# Nanobody mutations against a HigB family toxin

The target is a type II toxin-antitoxin system HigB family toxin from unclassified Caldilineaceae.

Target sequence: MDLINEPIIDRAKRKHADARDWLTNWCHEVRSSSWENPDAVRNLFPRASILPDNRVVFRVKGNRYRLIVHIDYRKGIVVAVFFGTHAEYDEFNAREA

Starting nanobody binder, numbered sequentially: QVQLVESGGGLVQAGGSLRLSCAASGIIFIVYSMAWYRQDPGKQRALVARITYLGKTTYDDSVKGRFTISRDNAKNTVHLQMNSLKPEDTAVYYCNARDVFELKDYWGQGTQVTVSS

All structures and outcomes here are computed, not measured in experiments.

## Step 1

How should a binder with leucine in place of Ile28 and phenylalanine in place of Ser33 rank against its parent, the best design so far?

Prediction: Far below it. In CDR1, Ile28 lay against target Ile4 and Asn5, and Ser33 hydrogen-bonded to target Glu96. The variant has no reliable pose. Phenylalanine cannot make that bond, but either mutation could be responsible.

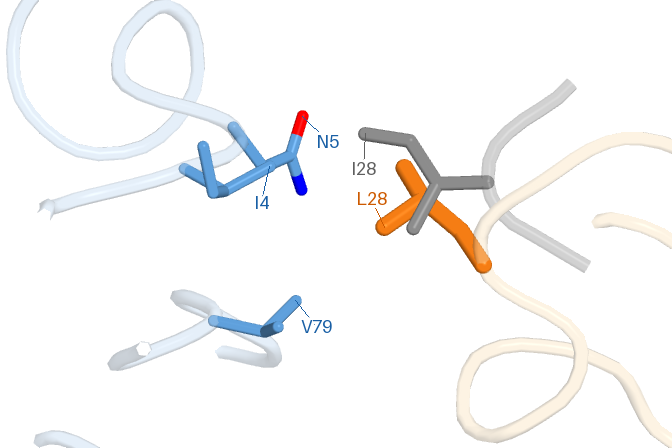
Leucine (orange) in place of Ile28 (gray), with target Ile4, Asn5 and Val79 (blue). Only one of the repeated predictions is pictured each time, with dashes for its possible hydrogen bonds; only those that persist from model to model count as bonds in the text.

## Step 2

True or false: glutamate in place of Asp99 should favor binding.

Prediction: True. This CDR3 position had no stable target contact. The longer glutamate just grazes target Asn5, while binder Glu102 now rests against target Arg11, so the benefit may be indirect. This variant becomes the parent.

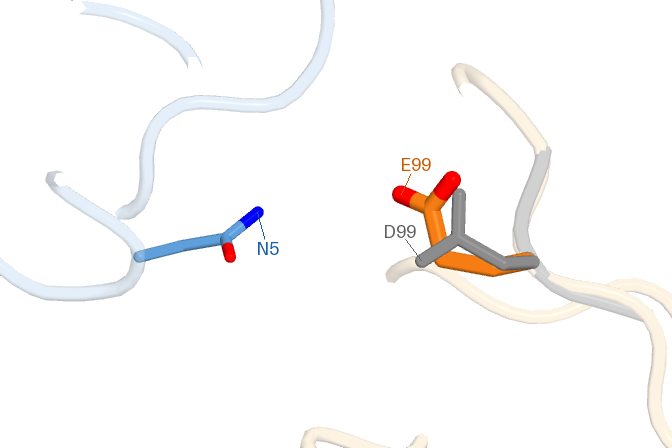
Glutamate in place of Asp99, with target Asn5.

## Step 3

With aspartate in place of Val100 and tyrosine in place of Phe101, is the binder expected to keep, gain or lose binding?

Prediction: Likely to lose much of it. Val100 sat against target Phe92 and Glu96, and Phe101 against target Ile8, Phe82 and Phe83. No dependable pose emerges. Aspartate beside an aromatic ring and another acid is a plausible cause, though tyrosine may contribute.

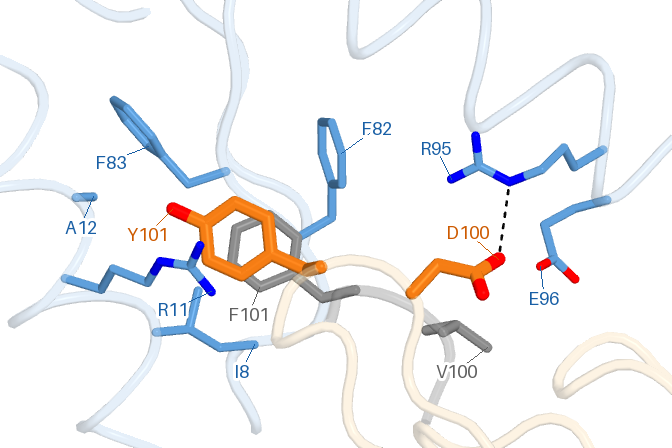
Aspartate at 100 and tyrosine at 101, with target Ile8, Arg11, Phe82, Phe83 and Glu96.

## Step 4

Is the binder improved by threonine in place of Leu54 and arginine in place of Lys56?

Prediction: It appears so. In CDR2, threonine keeps leucine's contacts with target Arg55 and Ala97 and adds a hydrogen bond to the target's Glu96 backbone. Lysine bonded to the backbone of target Ala94; arginine also reaches those of Arg95 and Ala97. Polar groups seem to suit this exposed backbone. Binder Tyr53 gains contact with target Arg55, while Glu102 loses its packing against target Arg11. Both mutations carry forward.

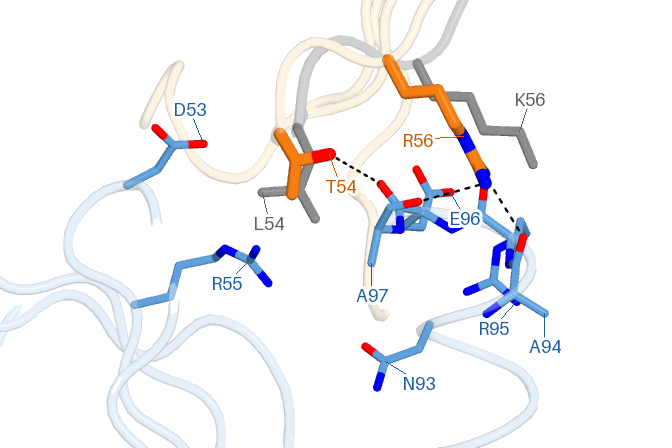
Threonine at 54 and arginine at 56, with target Arg55 and Ala94 through Ala97.

## Step 5

Where should phenylalanine in place of Tyr53, with glycine in place of Thr54, rank against the parent?

Prediction: Below it. Phenylalanine retains tyrosine's contacts with target Arg55, Val81, Phe92 and Glu96, and both new residues bond to Glu96 through their backbones. However, glycine gives up threonine's packing against target Arg55 and Ala97, and binder Ser33 loses its hydrogen bond, which may explain the decline.

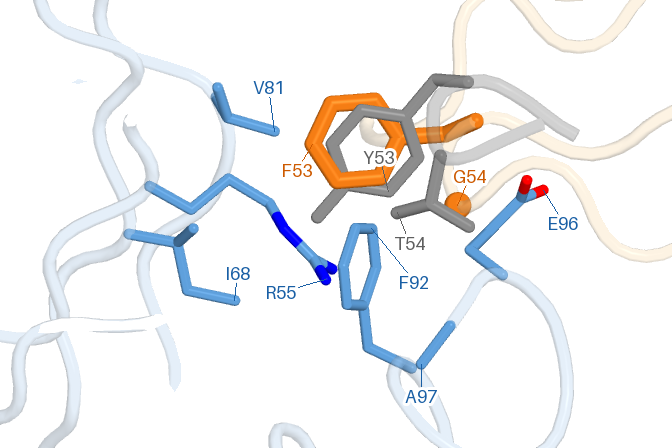
Phenylalanine at 53 and glycine at 54, with target Arg55, Val81, Phe92, Glu96 and Ala97.

## Step 6

True or false: alanine in place of Thr52, with histidine in place of Val100, should favor binding.

Prediction: False; it would strongly disfavor binding. Thr52 touched target Glu96 and hydrogen-bonded to its backbone. Alanine lacks the hydroxyl, and histidine may be too bulky beside target Phe92, but no trustworthy pose is available to check either idea.

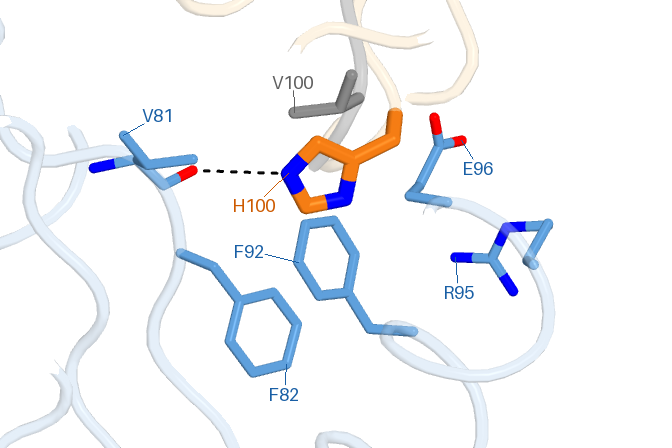
Histidine in place of Val100, with target Val81, Phe82, Phe92, Arg95 and Glu96.

## Step 7

Should binding hold, rise or fall with lysine in place of Arg98 and isoleucine in place of Val100?

Prediction: Likely to fall sharply. Neither residue at 98 makes steady target contact. Isoleucine preserves valine's packing and its backbone hydrogen bond to target Arg95. The contacts do not explain this result.

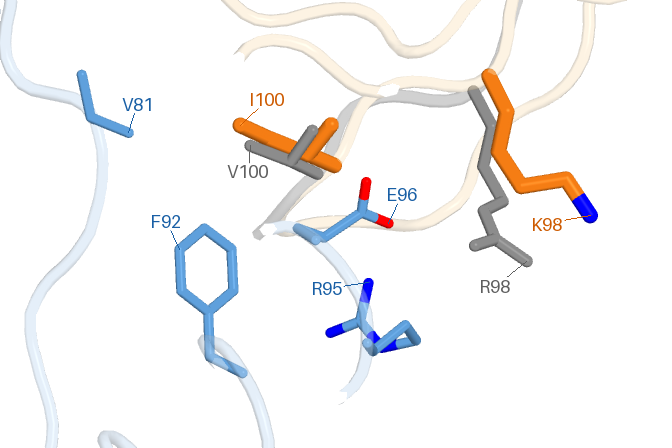
Lysine at 98 and isoleucine at 100, with target Val81, Phe92, Arg95 and Glu96.

## Step 8

Do threonine in place of Val31 and tryptophan in place of Tyr53 improve the binder?

Prediction: It appears not; binding worsens. Tryptophan keeps tyrosine's contacts and adds target Ile68. Valine nestled against target Val81, whereas threonine only brushes it and nearby residues. Weaker nonpolar packing may be the cost, or the larger ring may fit less well.

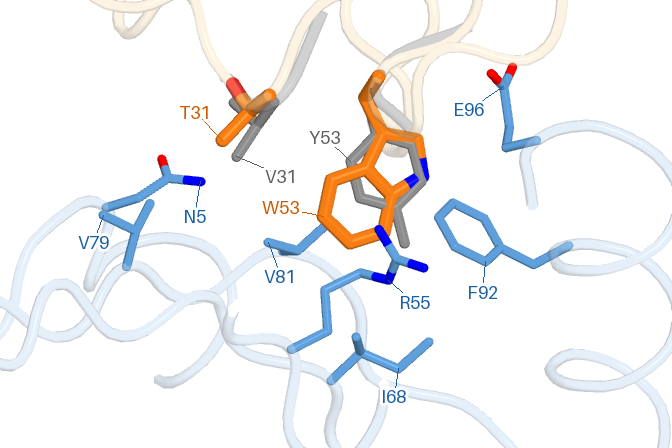
Threonine at 31 and tryptophan at 53, with target Arg55, Ile68, Val79, Val81 and Phe92.

## Step 9

How should a variant with alanine in place of both Tyr53 and Arg56 rank?

Prediction: Far below the parent. No convincing pose is found. The mutations remove both the ring lying against target Val81 and Phe92 and the side chain bonding to the target's terminal backbone. Their separate costs are unknown.

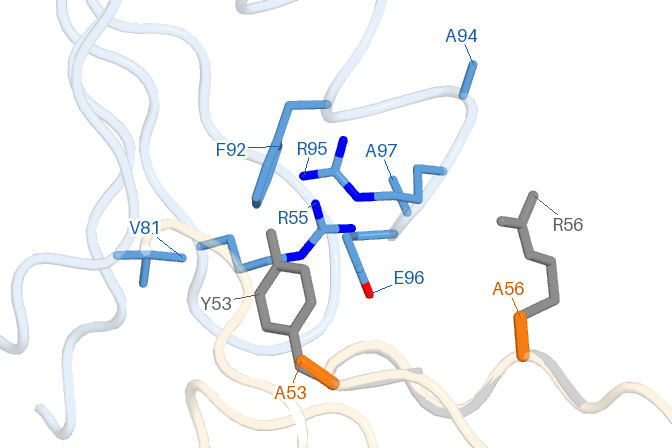
Alanines at 53 and 56, overlaid on the parent's pose, with target Val81, Phe92 and Ala94 through Ala97.

## Step 10

True or false: lysine in place of Arg50, with tryptophan in place of Phe101, should favor binding.

Prediction: False; it would disfavor binding. Arg50 formed a salt bridge with target Glu96, which lysine scarcely reaches. Tryptophan keeps target Ile8 and Phe82, adds Arg11, and trades packing against Phe83 for a bond to its backbone. Binder Ile28 also slips off target Ile4. The lost salt bridge is a reasonable suspect.

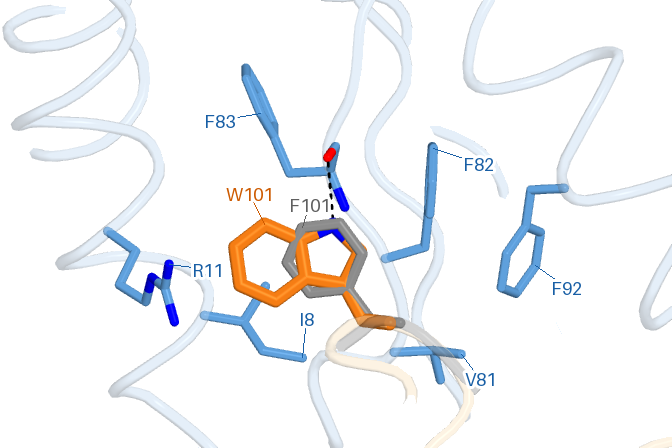
Tryptophan in place of Phe101, with target Ile8, Arg11, Phe82 and Phe83.

## Step 11

What is expected of binding with glutamine in place of Phe101 and arginine in place of Lys104?

Prediction: A likely gain. Glutamine gives up packing against target Ile8 and Phe83 but keeps Phe82 and hydrogen-bonds to the Phe83 backbone. Lys104 had no stable contact; arginine approaches target Arg11, ordinarily an unfavorable pairing of like charges. Binder Glu102 again rests against that arginine. The new bond and restored packing may outweigh the repulsion. Both mutations join the parent.

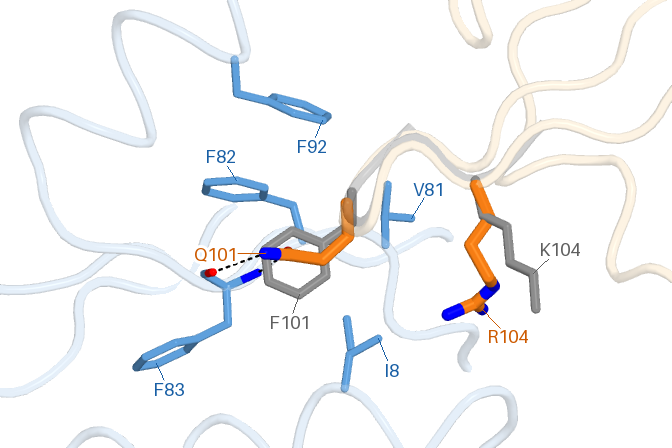
Glutamine at 101 and arginine at 104, with target Ile8, Val81, Phe82, Phe83 and Phe92.

## Step 12

Is the binder improved by glutamine in place of Ser33 and threonine in place of Val100?

Prediction: It appears not; binding worsens greatly. Threonine retains valine's contacts, though it is more polar. Glutamine loses serine's hydrogen bond to target Glu96, and binder Arg50 loses its salt bridge, suggesting that the longer side chain disturbs this polar cluster.

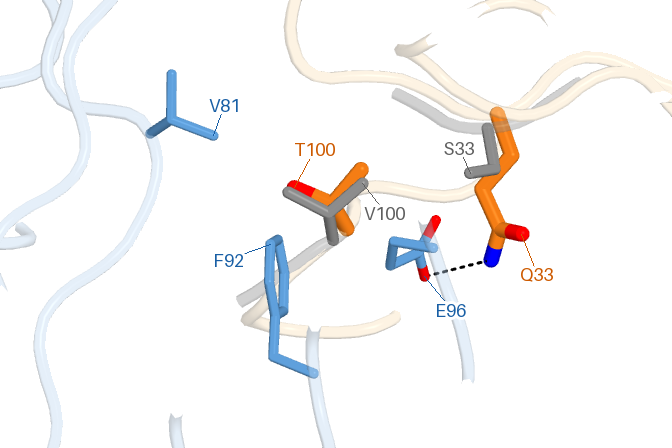
Glutamine at 33 and threonine at 100, with target Val81, Phe92 and Glu96.

## Step 13

Where should lysine in place of Arg56 rank against the parent?

Prediction: About level with it. Lysine still touches target Ala97 and bonds to the Ala94 backbone, but drops the bonds to Arg95 and Ala97. Those seem dispensable, suggesting that Thr54 supplied most of the gain in step 4. The parent keeps arginine.

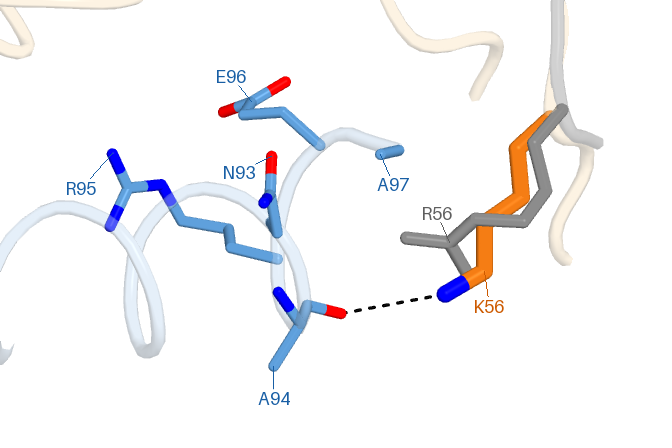
Lysine in place of Arg56, with target Asn93 through Ala97.

## Step 14

True or false: phenylalanine in place of Thr54, with alanine in place of Val100, should favor binding.

Prediction: False; it would strongly disfavor binding. Alanine keeps valine's partners. Phenylalanine reaches target Phe92 but forfeits threonine's hydrogen bond. Although binder Tyr53 gains a backbone bond to target Glu96, binder Ser33 and Arg50 both lose hold of that glutamate, which may matter more.

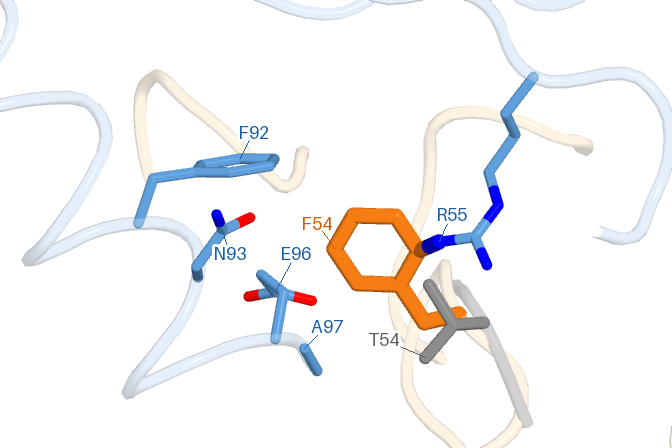
Phenylalanine in place of Thr54, with target Arg55, Phe92, Asn93, Glu96 and Ala97.

## Step 15

Would alanine in place of Val100 and aspartate in place of Gln101 be expected to keep, gain or lose binding?

Prediction: Likely to lose a great deal. Position 100 loses its backbone bond to target Arg95. Aspartate forms a salt bridge with target Arg11 but abandons Phe82 and Phe83, and binder Glu102 stops packing against Arg11. The new charge pair apparently cannot compensate.

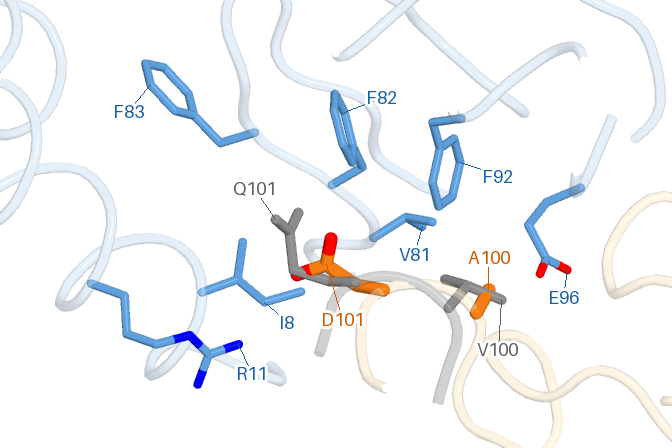
Alanine at 100 and aspartate at 101, with target Arg11, Phe82, Phe83, Phe92 and Glu96.

## Step 16

Does serine in place of both Ile30 and Thr52 improve the binder?

Prediction: It appears not; binding worsens markedly. Ile30 lay against target His70 and Val79; serine only skims Val79. Ser52 keeps the bond to the target's Glu96 backbone but loses threonine's packing. Binder Thr54 also loses contact with target Ala97, and Arg56 its bond to target Ala94. Smaller side chains probably loosen the fit.

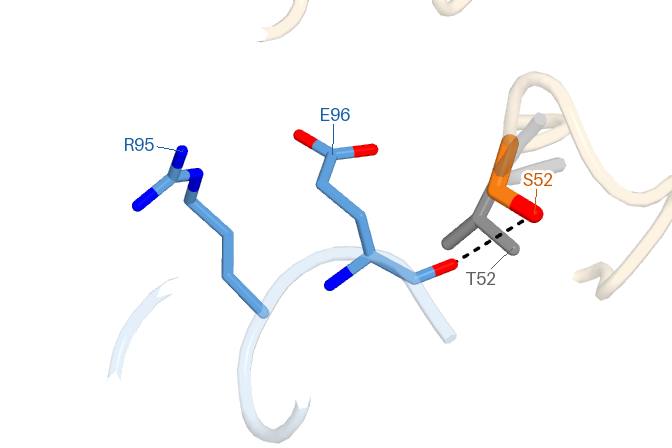
Serine in place of Thr52, with target Arg95 and Glu96.

## What the target wants

The best design comes from step 11 and carries Thr54, Arg56, Glu99, Gln101 and Arg104. It has a confidently modelled interface and is predicted to bind far better than the starting nanobody.

Final sequence: QVQLVESGGGLVQAGGSLRLSCAASGIIFIVYSMAWYRQDPGKQRALVARITYTGRTTYDDSVKGRFTISRDNAKNTVHLQMNSLKPEDTAVYYCNAREVQELRDYWGQGTQVTVSS

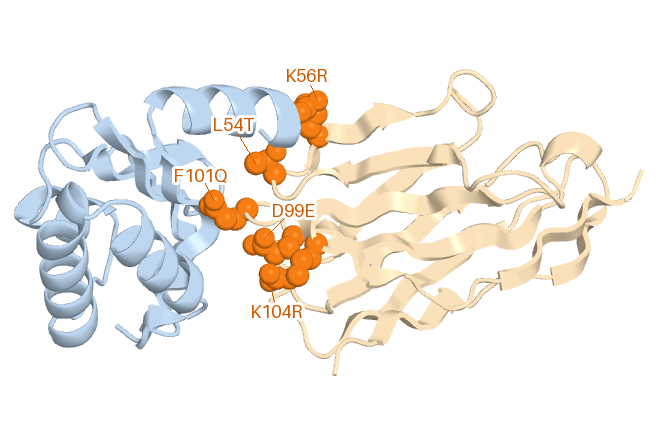
The final complex, with the target pale blue, the binder pale orange and mutated side chains as orange spheres.

The predictions favor a binder that surrounds target Glu96 with polar groups: small Ser33 and charged Arg50 for its side chain, Thr52 and Thr54 for its backbone. Arginine or lysine serves at binder position 56.

They also favor nonpolar packing from binder Ile28, Ile30 and Val31 against target Ile4, Val79 and Val81, and from Tyr53 and Val100 against target Phe92. In CDR3, they favor glutamate at 99, neutral Gln101 bonding to the target's Phe83 backbone, and Glu102 pairing with target Arg11.

The computed results argue against enlarging Ser33, shrinking Ile30, Thr52 or Tyr53, and replacing Val100, where every variant ranked far lower. Because these mutations all came in pairs, each warning is an inference.